Mutations in a helical minibinder against a Hyphomicrobiales carrier domain-containing protein

Target, a carrier domain-containing protein from Hyphomicrobiales: MSETIRDSVKAFVVENFLFGDTSHVLVGTDSLIENGVIDSTGVLELVAFIEDRYGITVADADIVPANLDSLDRISAFIASKVAAPVTA

Starting minibinder, 91 residues: PSEKEKKRIIRNVYRVKFSIESKLAKVERLRKEGTPEAKKEVKETVKKLYANFQEAFDYLSLIDTEEARELRAELEKELEELKQSVAESNN

This is the structural model for those sequences.
């Protein structure tokens, strides 16, 4: 299901920040901020998507580039939270 | 501001700080590349960084909590480090 997580996150990013433009190539390791895909306001929209879609809580301290600034980092962050039994 | 508003403000500081830290890492990478294109992009990114720092400080000016004071101190340190790096590289 991690591949499903990544596909879901990519679809959200494309629809909400690239206006549905599927011709834009999103490399999983590329910084979303650095490449202008999201701005700082978009980070909170991404967080809301994650919380709603996966039923997890994203604490203020979790809002860091290591967790959220690429498709790969977001996917790993979500996977770690849904695998942990104490995140409820 | 209400407790709900304070929480929203703090979360906004964290989102702006997220962008700052991503762009600071970008500047570091681009300076190592050193190409004319990378140098131009550093200058553009530094302008965006200054705007991001101002936005974070604007949010922080709305509240006076222990967490806000800690975030302000951290961001002020990062801003001073950026200013020194710009002066040294003339970027």
């Amino acid at each position: 299901m991690s591949e499903t997580i990544r596909d879901s996150v990519k679809a959200f990013v494309v629809e909400n920040f690239l206006f549905g433009d599927t011709s834009h190539v999103l490399v999983g390791t590329d910084s979303l901020i650095e490449n202008g895909v999201i701005d700082s306001t978009g980070v909170l929209e991404l967080v809301a998507f994650i919380e709603d879609r996966y039923g997890i809580t994203v604490a203020d301290a979790d809002i860091v580039p290591a967790n959220l600034d690429s498709l790969d980092r977001i996917s790993a962050f979500i996977a770690s939270k849904v695998a942990a039994p104490v995140t409820a | 501001p209400s407790e709900k508003e304070k929480k929203r403000i703090i979360r906004n500081v964290y989102r702006v700080k997220f962008s700052i830290e991503s762009k600071l890492a970008k500047v570091e990478r681009l300076r190592k590349e050193g190409t004319p294109e990378a140098k131009k992009e550093v200058k553009e990114t530094v302008k965006k960084l200054y705007a991001n720092f101002q936005e974070a400080f604007d949010y922080l000016s709305l509240i006076d909590t222990e967490e806000a004071r800690e975030l302000r101190a951290e961001l002020e340190k990062e801003l001073e480090e950026l200013k020194q790096s710009v002066a040294e590289s003339n970027n």

The site on the target centres on a hydrophobic patch formed by Ile33, Val43, Ile63, Val64, Pro65 and Leu68. Ser40, Thr41 and Leu44 lie beside it, with acidic Glu51 and Asp60 at one end and Glu34 and Asp69 at the other. The binder lays its first helix, from Arg11 to Arg29, across this surface. All structures and outcomes here are computed, so the rankings reflect prediction and not measured affinity. Each round mutates the incumbent, the best design so far, and is compared with it.

Round 1 combines R11Q, Y14E and R15K and ranks far worse, with no reliable placement on the target. In the incumbent, binder Arg11 forms salt bridges with target Glu51 and Asp60, Tyr14 rests against target Asp60, and Arg15 hydrogen-bonds to target Ser40. Removing a positive charge and adding a negative one near an acidic surface is plausibly harmful, but the individual effects cannot be separated.

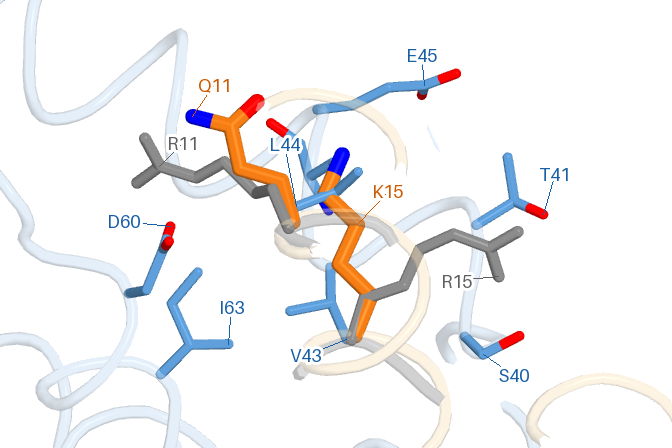
R15K and R11Q are overlaid on the incumbent's pose, with old side chains gray, new ones orange, and target residues including Ser40, Leu44 and Asp60 blue. These views use one predicted model apiece and draw its polar contacts as dashes; a bond that most other predictions lack is treated as absent in the text.

In round 2, F18L is predicted to bind more weakly. Binder Phe18 sits in the middle of the hydrophobic patch and reaches target Asp69. Leucine keeps the nonpolar partners but loses Asp69, while binder Tyr14 gains contact with target Ile63. The smaller side chain may fill the patch less completely.

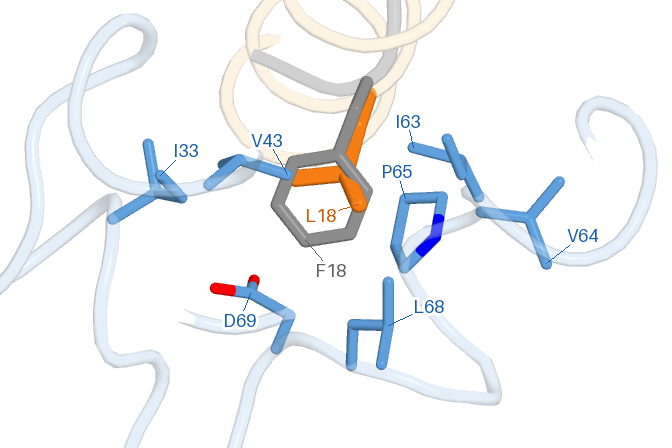
F18L is shown among target Ile33, Val43, Ile63, Val64, Pro65, Leu68 and Asp69.

Round 3, S22I, ranks worse. Binder Ser22 touches target Ile33 and hydrogen-bonds to target Ser31 and Asp69. Isoleucine gives up those bonds and lies against target Ile33, Pro65 and Asp69. Elsewhere, binder Arg15 loses target Thr41 and binder Glu67 is no longer close to target Asp60, suggesting that the added bulk shifts the binder.

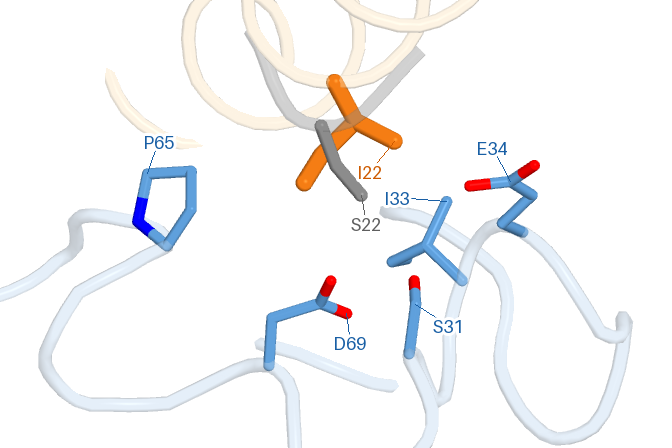
S22I appears with target Ser31, Ile33, Glu34, Pro65 and Asp69.

R15E, F18Y and R29F together give a large predicted loss in round 4, and no dependable complex emerges. The mutations reverse the charge beside target Ser40, Thr41 and Leu44, bring a hydroxyl to the hydrophobic patch, and remove the salt bridge to target Glu34. Any of these could contribute.

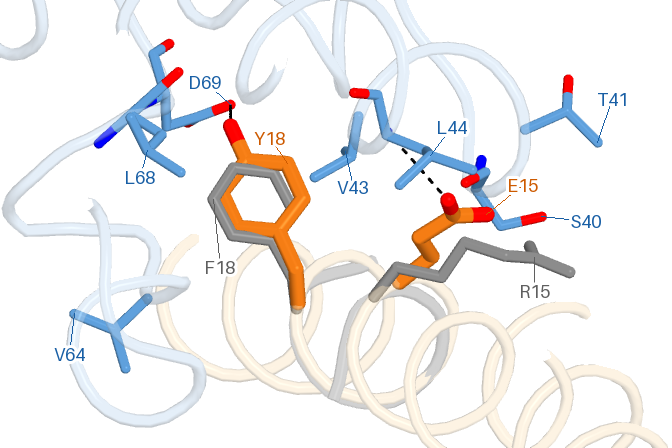
F18Y and R15E are shown with target residues including Ser40, Thr41, Val43 and Leu68.

In round 5, R11L ranks worse. Besides its salt bridges, binder Arg11 hydrogen-bonds to the backbone of target Val58 and lies against target Asp60 and Ile63. Leucine contacts only target Leu44. This single mutation suggests that nonpolar contact is a poor substitute for arginine's charge and hydrogen bonding here.

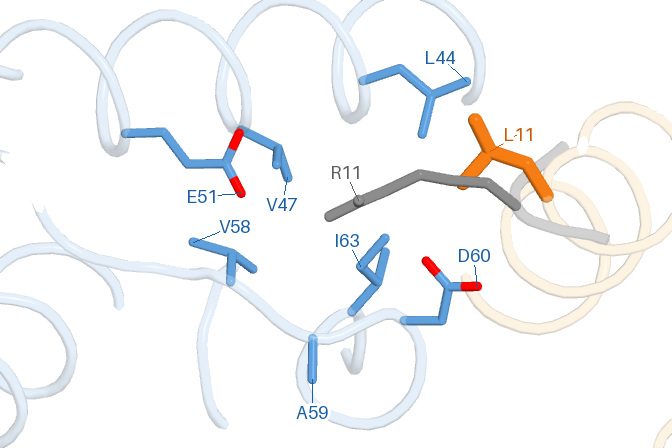
R11L is shown near target Leu44, Glu51, Val58, Asp60 and Ile63.

Round 6 introduces R11V, R15K and E55N, and predicted binding is far weaker. The variant has no trustworthy pose. Valine cannot reproduce the salt bridges of binder Arg11, and lysine keeps the charge of binder Arg15 without its broad guanidinium group. Binder Glu55, on the second helix, only grazes target Ser40, so the arginine replacements are the likelier causes.

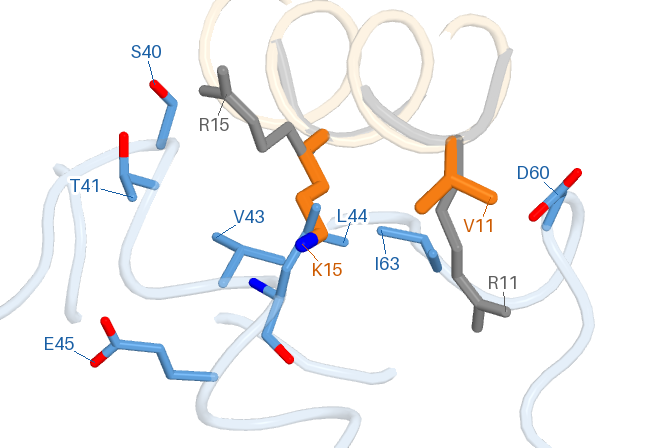
R11V and R15K are overlaid on the incumbent's pose beside target Ser40, Leu44, Asp60 and Ile63.

K26L leaves the ranking essentially unchanged in round 7 and is not kept. Binder Lys26 rests against target Glu34 and hydrogen-bonds to its backbone. Leucine preserves the contact without the bond, which therefore seems to contribute little.

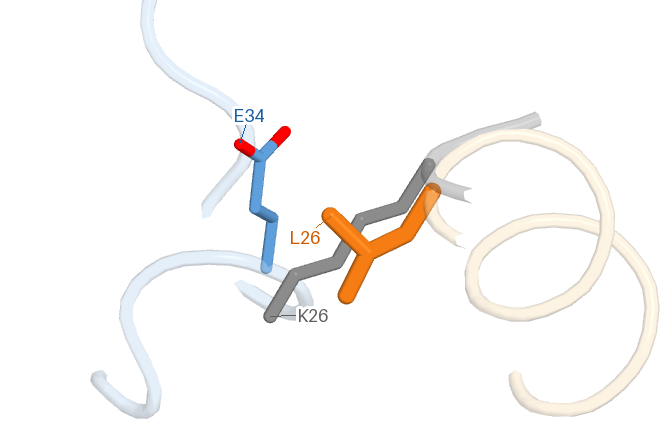
K26L appears beside target Glu34.

Round 8, with N12I, Y14K and K23V, ranks far worse and yields no reliable binding arrangement. In the incumbent, binder Asn12 and Lys23 only brush target Leu44 and Ile33, respectively, while binder Tyr14 leans on target Asp60. Lysine might seem suited to that aspartate, so the contacts offer no clear explanation, although losing the aromatic ring may matter.

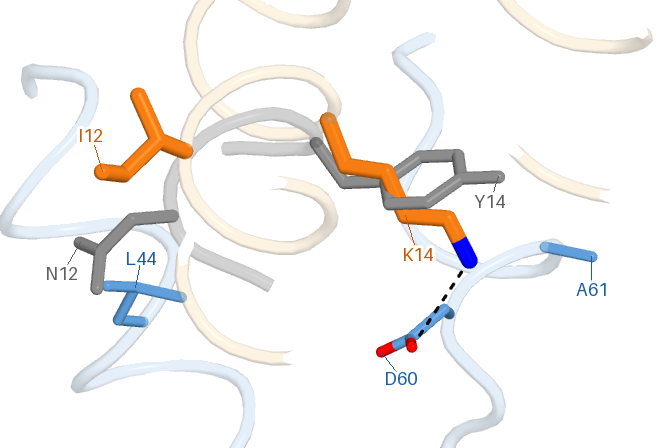
Y14K and N12I are shown with target Leu44, Asp60 and Ala61.

In round 9, S22V is predicted to bind far more tightly and becomes the incumbent. Valine trades the serine's hydrogen bonds to target Ser31 and Asp69 for packing against target Ile33, Pro65 and Asp69. Isoleucine reaches the same partners in round 3 yet ranks worse, so the contacts alone do not explain the difference. Valine, smaller by a methylene group, may cover this edge of the patch with less crowding.

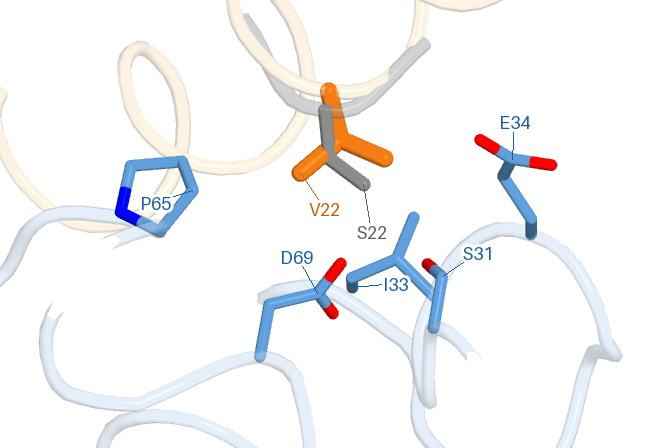
S22V appears with target Ser31, Ile33, Glu34, Pro65 and Asp69.

Round 10 adds E78N to the Val22 design and ranks about the same. Position 78 lies on the binder's third helix, where neither glutamate nor asparagine makes lasting contact with the target. The incumbent stays.

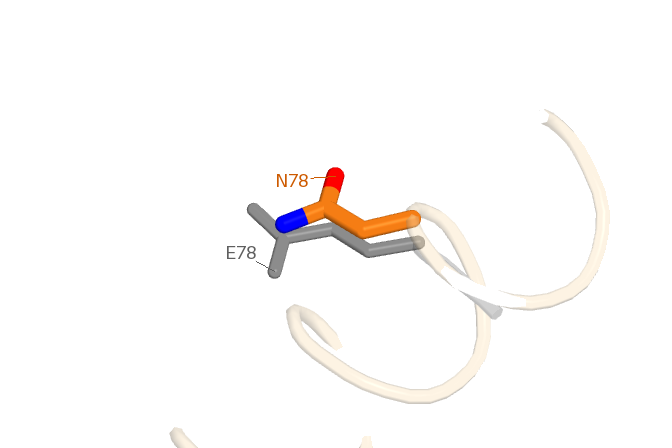
E78N is shown with no target residue near enough to draw.

N52D, in round 11, makes no appreciable difference to predicted binding and is set aside. Neither side chain at this position on the binder's second helix consistently reaches the target, so the added charge is probably too remote to matter.

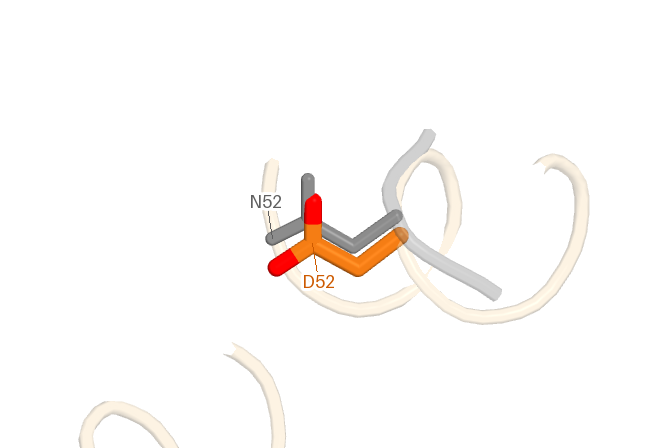
N52D is shown without target residues, as none lies close by.

Round 12 tests F18W, a large predicted loss. Binder Phe18 fits among target Ile33, Val43, Ile63, Val64, Pro65 and Leu68, whereas the tryptophan variant cannot be placed with confidence. The larger indole ring probably exceeds the room available.

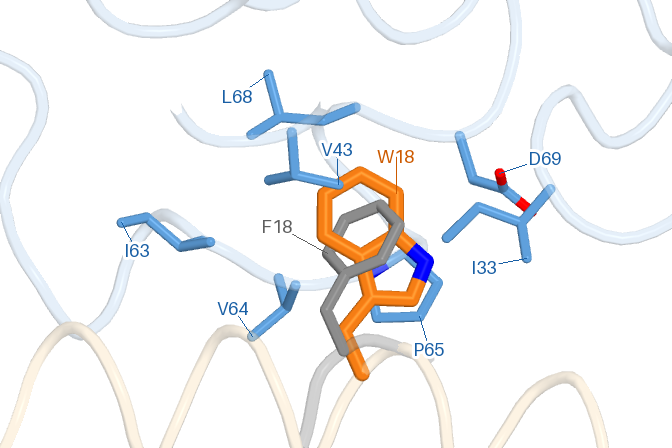
F18W is shown among target Ile33, Val43, Ile63, Val64, Pro65, Leu68 and Asp69.

With R11Y in round 13, predicted binding is far weaker and the pose is uncertain. Tyrosine cannot replace the salt bridges from binder Arg11 to target Glu51 and Asp60, and its rigid ring may fit poorly beside target Leu44 and Ile63. Together with R11L, this points to a need for a long, positively charged side chain.

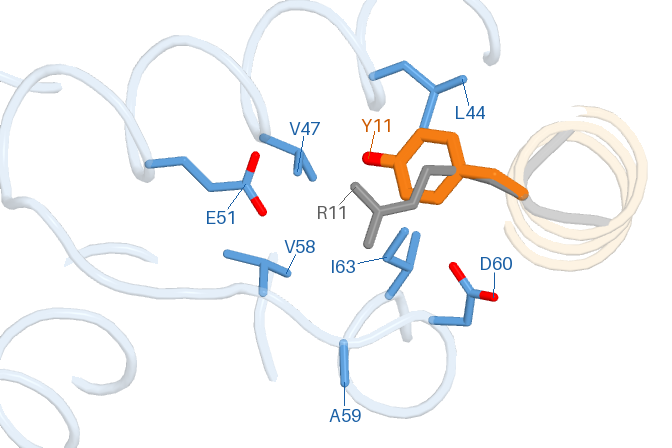
R11Y is overlaid on the incumbent's pose near target Leu44, Glu51, Val58, Asp60 and Ile63.

In round 14, E21I ranks level with the incumbent and is not adopted. Both glutamate and isoleucine at binder position 21 lie against target Pro65, and making this contact more hydrophobic brings no evident benefit.

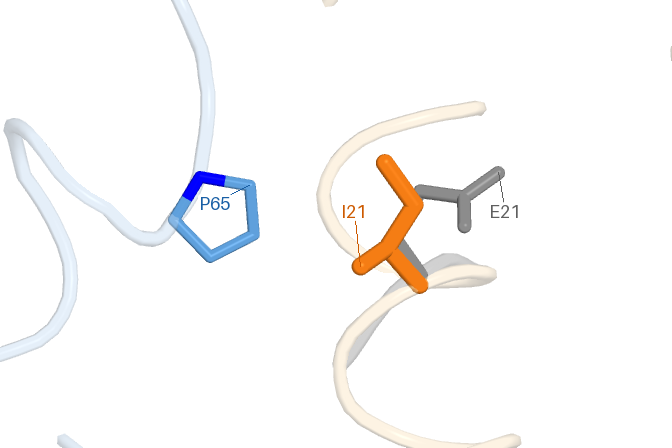
E21I appears beside target Pro65.

Round 15 combines F18L, Y59F and E67K for a predicted gain, and all three are carried forward. Binder Leu18 again holds the hydrophobic patch but loses target Asp69. Position 59, on the binder's second helix, has no persistent target contact before or after. On the third helix, binder Glu67 sits near the like-charged target Asp60, and lysine removes that pairing without forming a stable contact of its own. Binder Arg11 also shifts its packing from target Leu44 to Asp60, Tyr14 gains target Ile63, and Arg15 gains target Val43. Since F18L alone ranks worse in round 2, relief of charge repulsion is a plausible explanation. However, E67K is never tested alone, and leucine may behave differently alongside binder Val22.

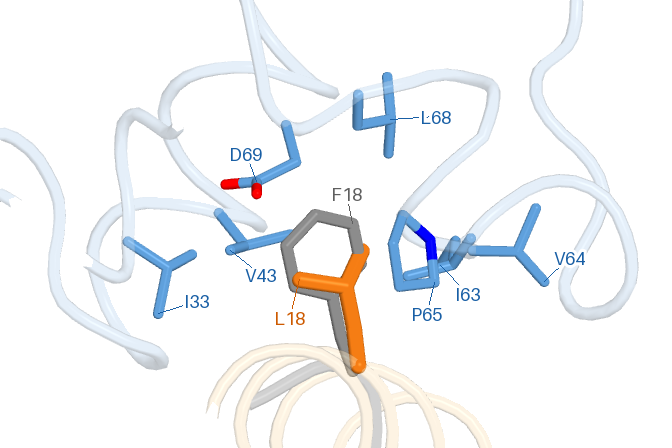
F18L is shown among target Ile33, Val43, Ile63, Val64, Pro65, Leu68 and Asp69.

In round 16, R15W, V16A and V22I rank far worse, leaving no credible model of the complex. Tryptophan replaces binder Arg15, which hydrogen-bonds to target Ser40 and runs along target Thr41, Val43 and Leu44. Binder Val16 only skims target Ser40, while binder Val22 contacts target Ile33, Glu34, Pro65 and Asp69. A bulky ring at position 15 is a likely contributor, though its effect is not isolated.

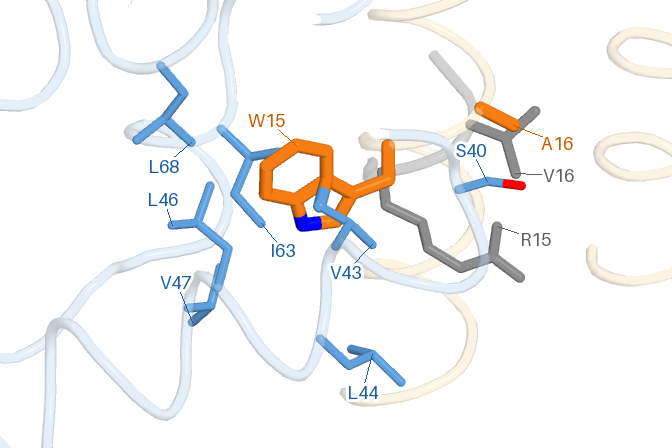
R15W and V16A are shown with target residues including Ser40, Val43, Leu44 and Val47.

Round 17 brings together V22I, K23W and R29Y and ranks about the same, so the incumbent stays. Binder Ile22 keeps valine's partners, Trp23 settles against target Ile33 and Glu34 where lysine made scant contact, and Tyr29 loses the salt bridge to target Glu34. Binder Lys26 now forms such a bridge, while binder Arg15 gains a hydrogen bond to target Thr41 and loses target Val43. Gains and losses may cancel, and isoleucine at position 22 is evidently tolerable in some settings.

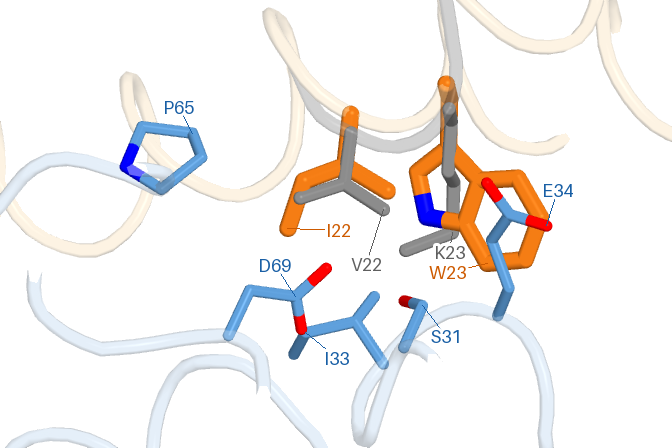
V22I and K23W appear with target Ser31, Ile33, Glu34, Pro65 and Asp69.

The best design overall comes from round 15 and carries F18L, S22V, Y59F and E67K. It ranks far better than the starting design, and its interface is predicted with confidence.

Final sequence: PSEKEKKRIIRNVYRVKLSIEVKLAKVERLRKEGTPEAKKEVKETVKKLYANFQEAFDFLSLIDTEKARELRAELEKELEELKQSVAESNN

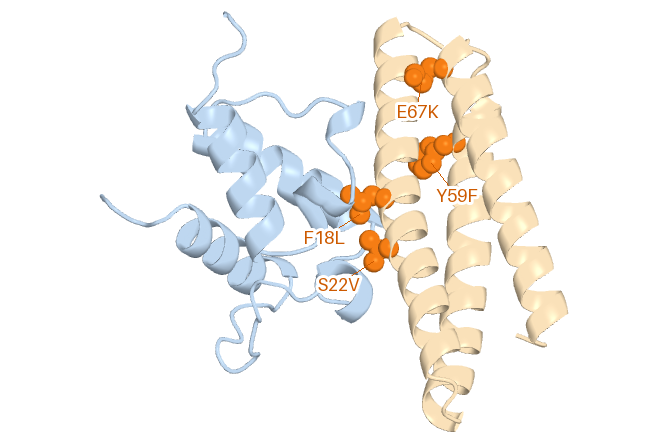
The whole final complex shows the target in pale blue and the binder in pale orange, with side chains that differ from the start as orange spheres.

The predictions favor a helix that presents nonpolar side chains of moderate size to the target's hydrophobic patch. Valine at binder position 22, against target Ile33 and Pro65, gives the clearest gain, whereas isoleucine there ranks worse than serine as a single mutation. Binder position 18 accepts phenylalanine or leucine. Phenylalanine ranks better in the direct comparison, leucine appears in the best combination, and tryptophan is best avoided.

Around the patch, the predictions favor binder Arg11 for target Glu51, Asp60 and the Val58 backbone, and disfavor aliphatic or aromatic replacements. They also support keeping binder Tyr14 against target Asp60 and Ile63, and binder Arg15 against target Ser40, although that evidence comes only from combined mutations. Avoiding a negative charge at binder position 67, near target Asp60, may help, with the same caveat. Binder positions 21 and 26 tolerate the aliphatic replacements tried, and the mutations at 52 and 78, away from the interface, leave predicted binding about the same.